Editing a minibinder against a viral recombinase family protein

The target was a viral recombinase family protein, or possibly one domain of it: MKVKYVRVSLKKEATRQHFTDFVFDESMIGVDDLHIITREGFVTVNHLSRDGTRQGKTWPASSVQEITTIL

The starting design was a minibinder of 93 residues: SKRLSEQLSEAFDLGPLTAGERDAAIARYEEIAEKLAGVKDAPDPEYYQDAAQHLDAEAAALKRGGPPGEVLSAEQREEIKRIVAEHVDPLLQ

Modelled complex:
């Protein structure tokens, strides 16, 4: 799903993560064509980066507490 | 000139921002994020990449006219200041 903004908040029990909230926004440097994908027990955020490659992050859905999007 | 860790601290501590202060904070966050993303001689390079991503997100919040501190907690800000002082400031000799 194409979005202009996404915030992925992780559960506290995901203690292996240094950060528990991840914000991606098309106003960010190096973030274009931003997508969130939820399927088969995973949440993926990816985007087109400045160098023309797609980059992003993936989390187990069981680790995610909340997802907020702006279209 | 001041160390980037000190400039980061000042940007984090600003109250209501003028347009000039907002632009300066945006530029500082993005410069520091670029340097953090380039850290390679550390045991956990994903940590520095994640820190850089969070600073870019704070900069984006300011670009949207949002308040400072939307992305990072006070504890995370102190931690990012520490790693900037350790890994970024020495690059600016």
């Amino acid at each position: 799903m194409k979005v202009k903004y996404v915030r992925v908040s992780l559960k506290k029990e995901a203690t292996r993560q240094h950060f528990t909230d991840f914000v991606f926004d098309e106003s960010m440097i190096g973030v274009d064509d931003l997508h969130i994908i939820t399927r088969e027990g995973f949440v993926t955020v990816n985007h087109l980066s400045r160098d023309g490659t797609r980059q992003g992050k993936t989390w187990p859905a069981s680790s995610v507490q909340e997802i907020t999007t702006i279209l | 000139s001041k160390r980037l860790s000190e400039q980061l601290s000042e940007a984090f501590d600003l109250g209501p921002l003028t347009a000039g202060e907002r632009d300066a904070a945006i530029a500082r966050y993005e410069e520091i994020a670029e340097k953090l993303a380039g850290v390679k001689d550390a045991p956990d390079p994903e940590y520095y990449q994640d820190a850089a991503q969070h600073l870019d997100a704070e900069a984006a919040a300011l670009k949207r006219g949002g308040p400072p501190g939307e992305v990072l907690s006070a504890e995370q800000r102190e931690e990012i200041k520490r790693i900037v002082a350790e890994h970024v400031d020495p690059l600016l000799q």

All the structures and binding effects described here were predicted by computation, and none was measured.

Round 1 applied D56L/A57I to the starting design, the first incumbent, and predicted binding fell sharply. In the binder's third helix, Asp56 had rested against target Ile29, and Ala57 against target Val23 and Met28. The variant could not be placed reliably on the target, so its contacts were unknown. A branched isoleucine may have been too bulky for the space alanine occupied, although the two edits were not tested separately.

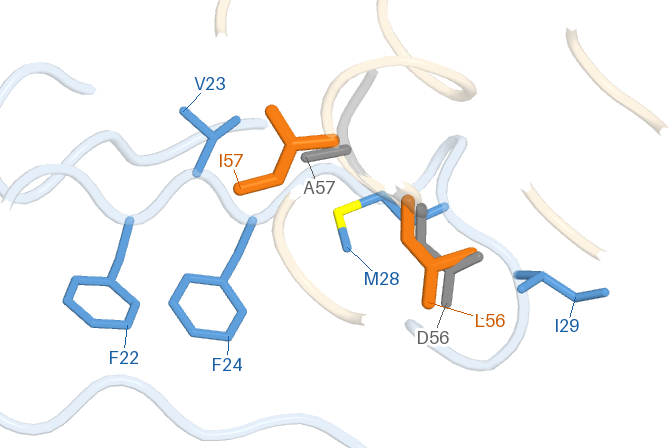
D56L/A57I laid onto the earlier design's pose near target Phe22, Val23, Phe24, Met28 and Ile29, with old side chains gray, new ones orange and target residues blue. Throughout, dashed lines are the polar contacts of just the one model drawn; the description keeps to bonds found in a majority of the models.

Round 2 tried D50E/Q53E, which was classed as reducing predicted affinity. On helix 3, binder Glu50 preserved the aspartate's contacts with target Phe19 and Phe22 and its salt bridge to target Lys57. Binder Gln53 had hydrogen-bonded to the backbone of target Val23 and lain against Phe24 and Met28. Glu53 gave these up to pair with target Lys57, which lost its bridge to binder Glu46. Binder Glu70 gained a backbone hydrogen bond to target Arg7. Glutamate lacks glutamine's hydrogen-bond donor, making position 53 the likelier source of the decline.

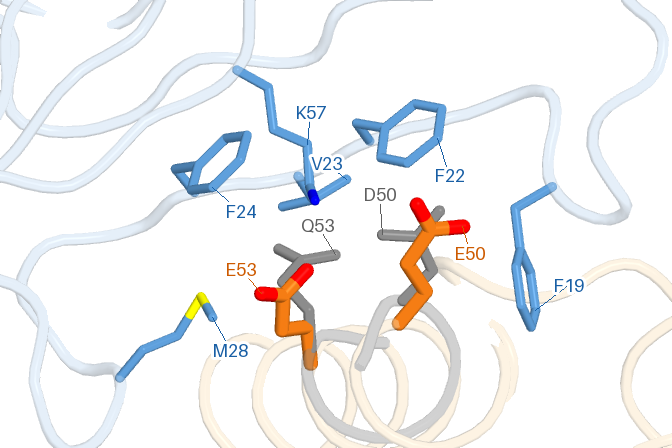
D50E/Q53E with target Phe19, Phe22, Val23, Phe24, Met28 and Lys57.

In round 3, G66K was predicted to bind about as well as the incumbent. Neither glycine nor lysine at this binder loop position made a lasting contact with the target, so the added charge apparently had no partner. Binder Val71 lost its contact with target Val23 at little evident cost. The starting design remained the incumbent.

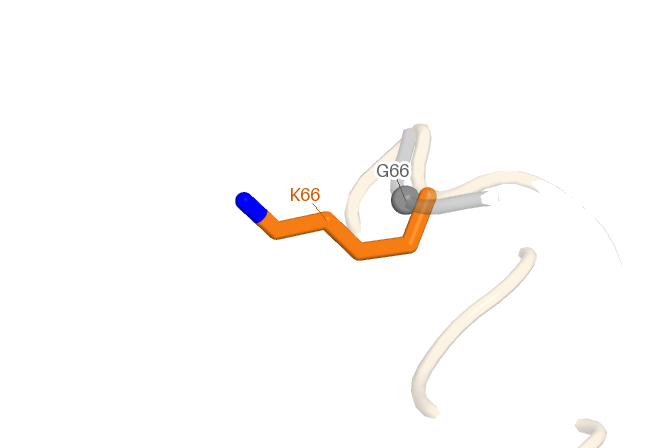
G66K, with no target residue near enough to be drawn.

When it came to Y47Q/H54R in round 4, modelled binding got much worse. Binder Tyr47 had lain against target His18 and Phe19, while binder His54 had touched target Phe19 and Phe22 and hydrogen-bonded to the backbone of Asp21. No dependable binding geometry emerged for the variant. Replacing both helix 3 rings with flexible polar side chains probably spoiled the fit to this aromatic patch, though either edit could have dominated.

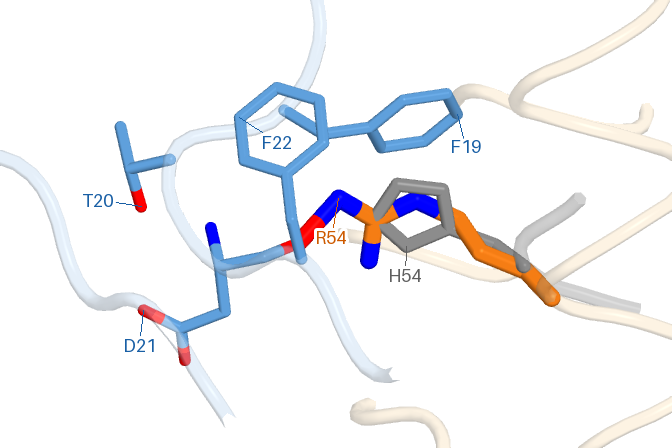
H54R with target Phe19, Thr20, Asp21 and Phe22.

The D50E/I83R variant of round 5 was predicted to perform better against the target than the incumbent. Binder Glu50 again kept the contacts with target Phe19, Phe22 and Lys57. In helix 4, binder Ile83 had made no persistent contact, and Arg83 only grazed target His18. Binder Ala60 lost touch with target Ser27. Glutamate's longer reach may have eased the salt bridge, but the contacts did not clearly explain the gain. Both edits were carried forward in the new incumbent.

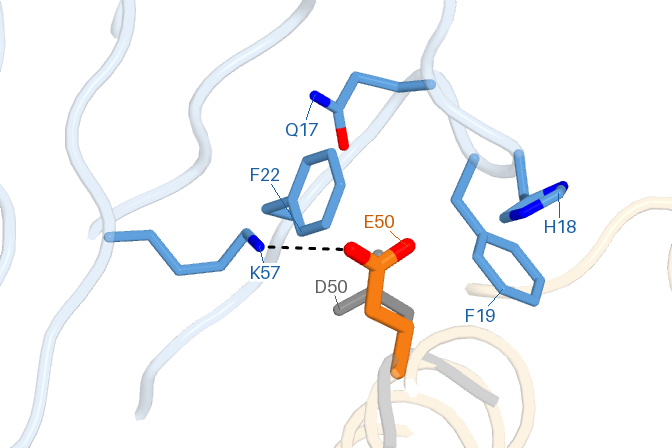
D50E with target Gln17, His18, Phe19, Phe22 and Lys57.

Round 6, R83Q, left the computed stability of the complex about unchanged. Binder Gln83 lost the arginine's faint contact with target His18, which suggested that neither that contact nor the positive charge mattered much. The previous gain might therefore have come from Glu50 or from removing the isoleucine. The incumbent kept Arg83.

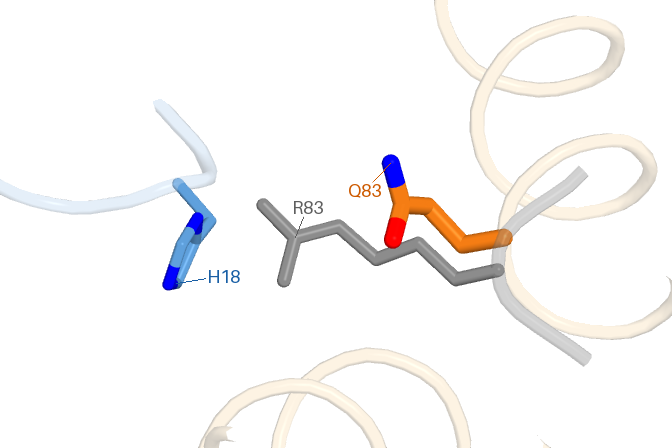
R83Q with target His18.

When A60Q was applied in round 7, predicted binding dropped steeply. Binder Ala60, on helix 3, had sat against target Asp25 and Met28, and with glutamine there the complex had no trustworthy arrangement. Because this edit came alone, the loss could be assigned to it. The likely reason was that the helix approached the target closely enough to admit a methyl group and little more.

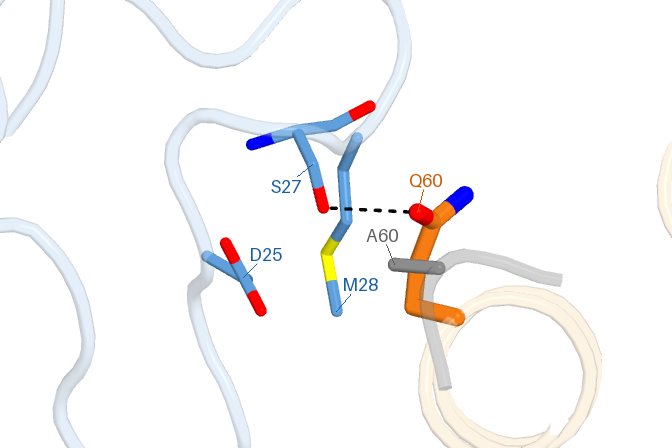
A60Q with target Asp25, Ser27 and Met28.

Round 8 brought Y47I/L72I, which the predictions classed as strongly affinity-reducing. Binder Ile47 still reached target His18 but lacked the tyrosine's contact with target Phe19. In the loop after helix 3, binder Leu72 had also touched Phe19, whereas Ile72 found no regular partner. Binder Ala60 regained target Ser27, and binder Arg64 lost target Tyr5. Both edits withdrew packing from the same phenylalanine, a plausible cause of the loss and a reminder that equally greasy side chains can differ in shape and reach.

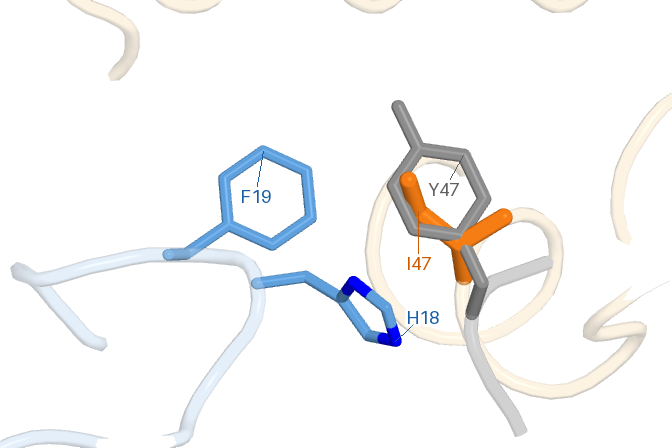
Y47I with target His18 and Phe19.

In round 9, E50Y/R64K was expected to bind worse than the incumbent. Binder Tyr50 spread across target Gln17, Phe19, Phe22 and Lys57 but could not form the glutamate's salt bridge. Further along helix 3, Lys64 kept the arginine's bridge to target Asp25 but not its packing against Tyr5 and Asp25. Also lost were the hydrogen bond from binder Asp44 to target His18 and the contact of binder Ala51 with target Phe19. The added aromatic surface seemingly could not repay these losses.

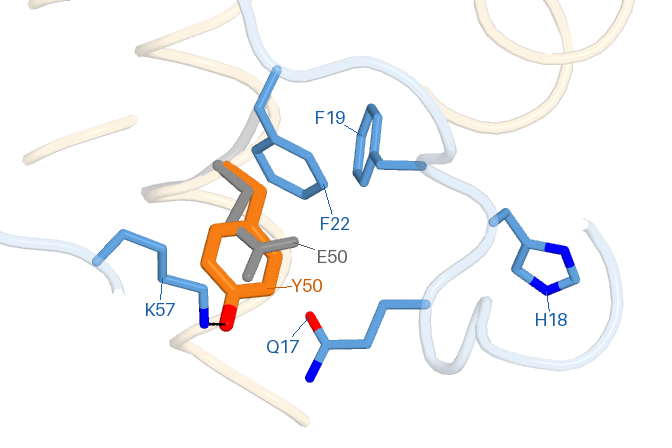
E50Y with target Gln17, His18, Phe19, Phe22 and Lys57.

As for E50Q/Q53Y in round 10, predicted binding got worse. Neutral Gln50 on the binder retained target Phe19 but lost Phe22 and the bridge to Lys57. Binder Tyr53 still lay against target Phe24 and Met28, but hydrogen-bonded to target His47 instead of the Val23 backbone. Binder Ala60 picked up target Ser27. Either the missing charge pair or the missing backbone bond could have accounted for the decline.

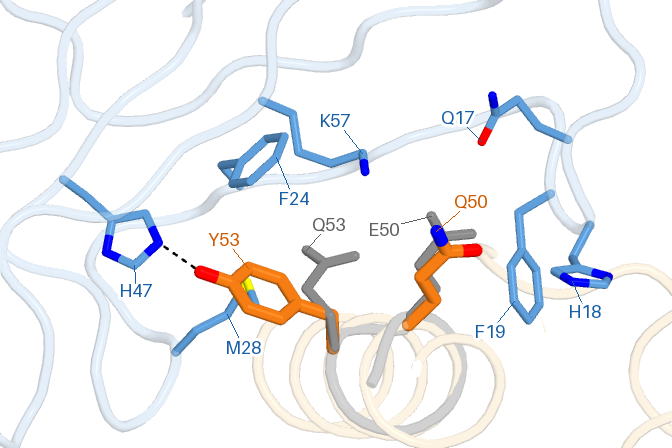
E50Q/Q53Y with target Gln17, His18, Phe19, Phe24, Met28, His47 and Lys57.

The E46D/R64V variant of round 11 performed far worse than the incumbent in the predictions. Binder Glu46, on helix 3, had only brushed target Lys57, and Asp46 made no sustained contact. Binder Val64 lost the arginine's salt bridge to target Asp25 and its packing against Tyr5 and Asp25, while binder Ala60 also slipped off Asp25. Position 64 had more to lose and was the likelier cause, since a short, uncharged valine cannot pair with an aspartate.

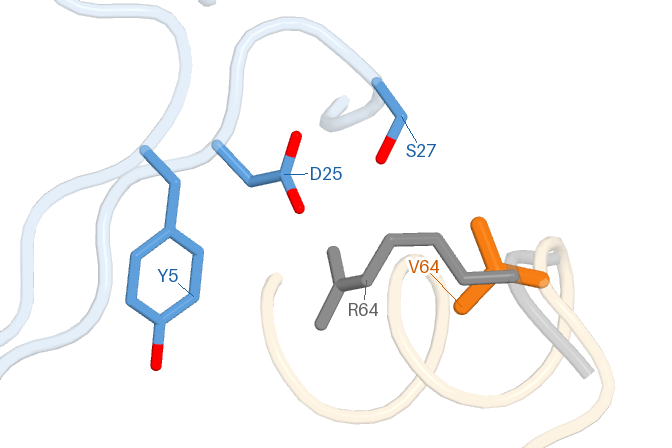
R64V with target Tyr5, Asp25 and Ser27.

The computed outcome of H54M in round 12 was a less stable complex. Binder Met54 stayed against target Phe19 but lost the histidine's contact with Phe22 and its hydrogen bond to the Asp21 backbone. Binder Glu50 exchanged its bridge to target Lys57 for packing against target His18 and hydrogen bonds to the His18 and Phe19 backbone. Binder Glu30 and Ala57 lost target Ile29 and Met28, respectively. Histidine's combination of a flat ring and a polar nitrogen appeared to seat the helix in a way methionine could not.

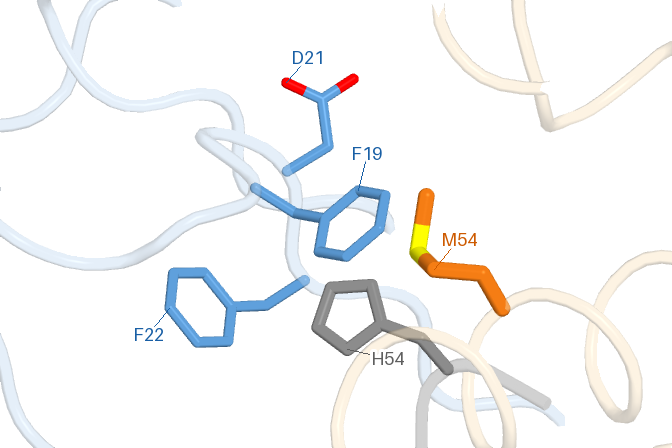
H54M with target Phe19, Asp21 and Phe22.

With E30M/Q53K applied in round 13, predicted binding went down. Binder Glu30, on helix 2, had leaned on target Ile29, which Met30 scarcely reached. Binder Lys53 lost the hydrogen bond to the target's Val23 backbone and only skimmed Met28. Hydrogen bonds from binder Asp44 to target His18 and from binder Lys63 to the target's Ser27 backbone also disappeared. Both edited sites loosened, so neither could take the blame alone.

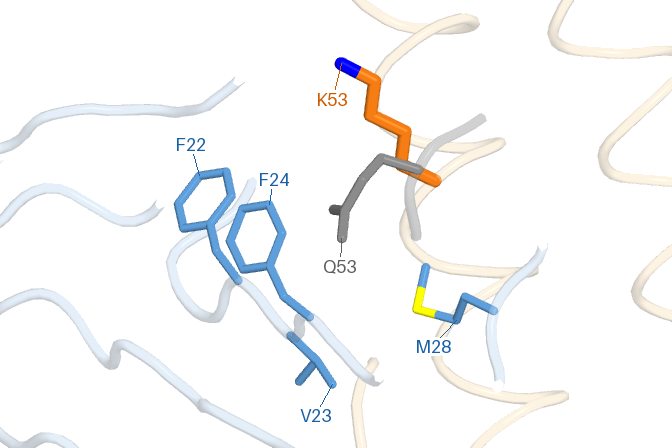
Q53K with target Phe22, Val23, Phe24 and Met28.

Round 14 tried E70S, which was classed as enhancing predicted affinity. Binder Glu70, in the loop after helix 3, had made only marginal contact with target Arg7, whereas Ser70 formed a backbone hydrogen bond to it. Such a bond did not require serine, since Glu70 had made one in round 2, but the smaller residue may have helped the loop settle into a suitable position. E70S joined D50E/I83R in the incumbent.

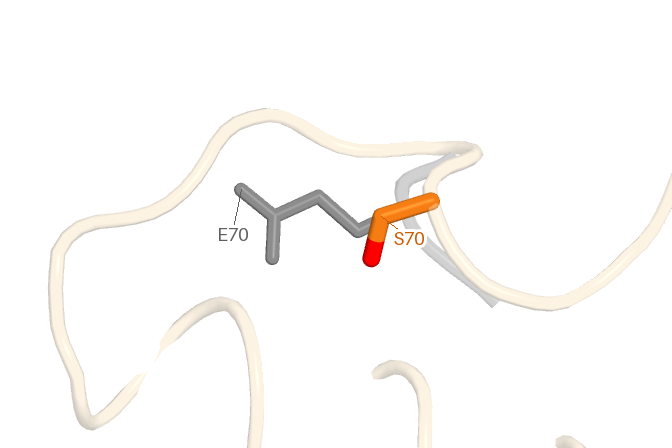
E70S, with no target residue within drawing distance.

In round 15, E30V was modelled as binding worse than the incumbent. Binder Val30 hardly met target Ile29, against which the glutamate had rested. A hydrophobic partner might seem natural for isoleucine, yet methionine had also weakened this contact, so valine's shortness was probably not the whole explanation. Glutamate's charge or its fit within helix 2 may have contributed.

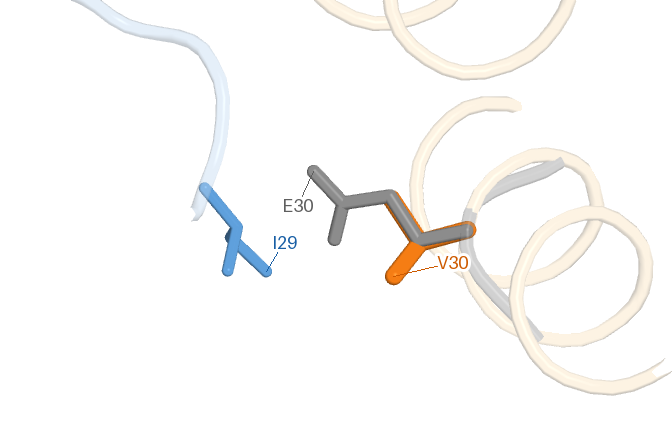
E30V with target Ile29.

When it came to D56Y/Q76N in round 16, predicted binding got better. Binder Asp56 by then only grazed target Met28, while Tyr56 settled against target Ile29. On helix 4, binder Asn76 kept the glutamine's contact with target Phe19, and a salt bridge appeared between binder Glu34 and target Arg50. Covering a hydrophobic isoleucine with an aromatic ring was a plausible source of the gain, as was the new bridge, but neither edit was isolated. Both entered the incumbent.

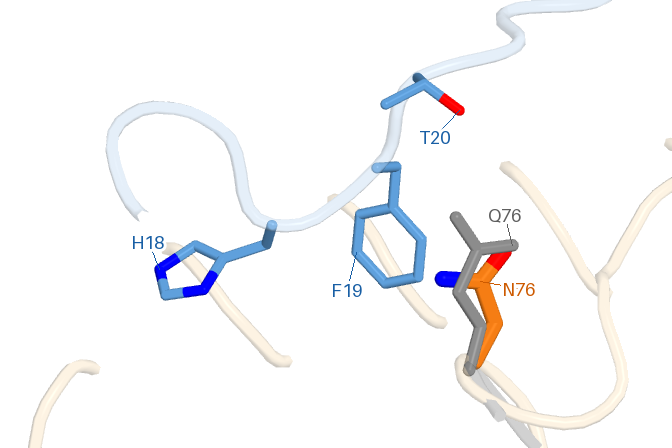
Q76N with target His18, Phe19 and Thr20.

The Q53H variant of round 17 was predicted to perform on par with the incumbent. Binder His53 preserved the hydrogen bond to the target's Val23 backbone and the contact with Met28, and added one with Phe24. Glutamate, tyrosine and lysine had each lost that bond in paired edits that fared worse, so histidine's success as a substitute suggested that the bond was the important feature. The incumbent kept Gln53.

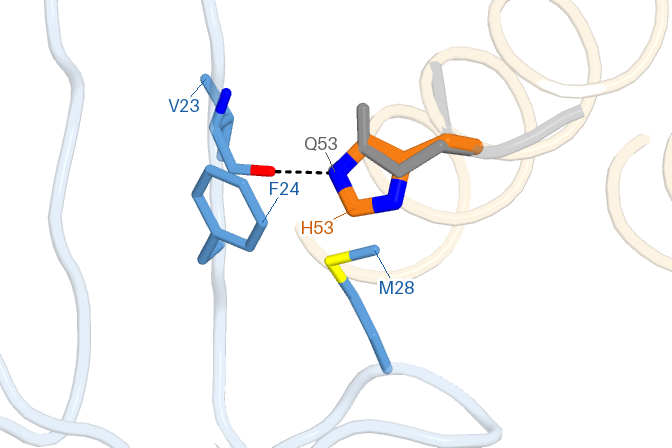
Q53H with target Val23, Phe24 and Met28.

The best design overall carried D50E/D56Y/E70S/Q76N/I83R and was predicted to bind far better than the start, with a confidently modelled interface: SKRLSEQLSEAFDLGPLTAGERDAAIARYEEIAEKLAGVKDAPDPEYYQEAAQHLYAEAAALKRGGPPGSVLSAENREEIKRRVAEHVDPLLQ

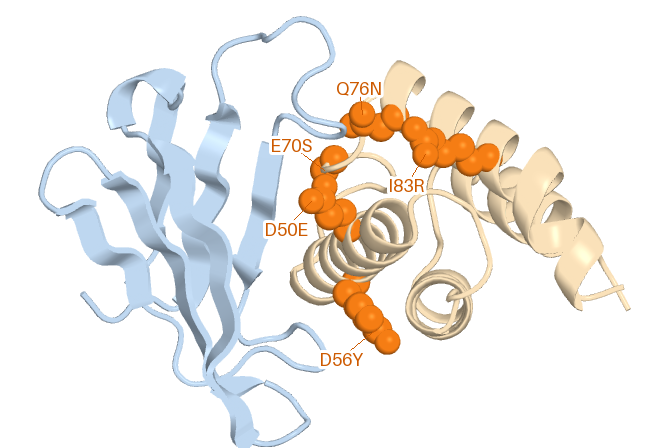
The whole final complex, with the target pale blue, the binder pale orange and side chains that differ from the start as orange spheres.

Taken together, the predictions favored a binder that laid helix 3 along the target from His18 to Ile29 and surrounded target Phe19. Binder Tyr47, Glu50, His54, Leu72, Asn76 and Ile80 all met that ring. They also favored side chains able to hydrogen-bond to the target's backbone: histidine at binder position 54 for Asp21, and glutamine or histidine at 53 for Val23. Charge pairs flanked this center, with an acidic residue at binder position 50 facing target Lys57 and arginine at 64 facing target Asp25. At the edges, the preferred design set binder Glu30 and Tyr56 against target Ile29 and binder Ser70 beside target Arg7, while binder positions 66 and 83 tolerated change.

The predictions disfavored enlarging binder Ala60 and probably Ala57, replacing the rings at 47 and 54, putting a charge at 53, or exchanging Glu30 for a hydrophobic residue. Neutralizing position 50 and shortening Arg64 also went with weaker predicted binding. Several of these lessons rested on paired edits and were less certain than those for positions 30, 54 and 60, where a single edit was enough to lower predicted affinity.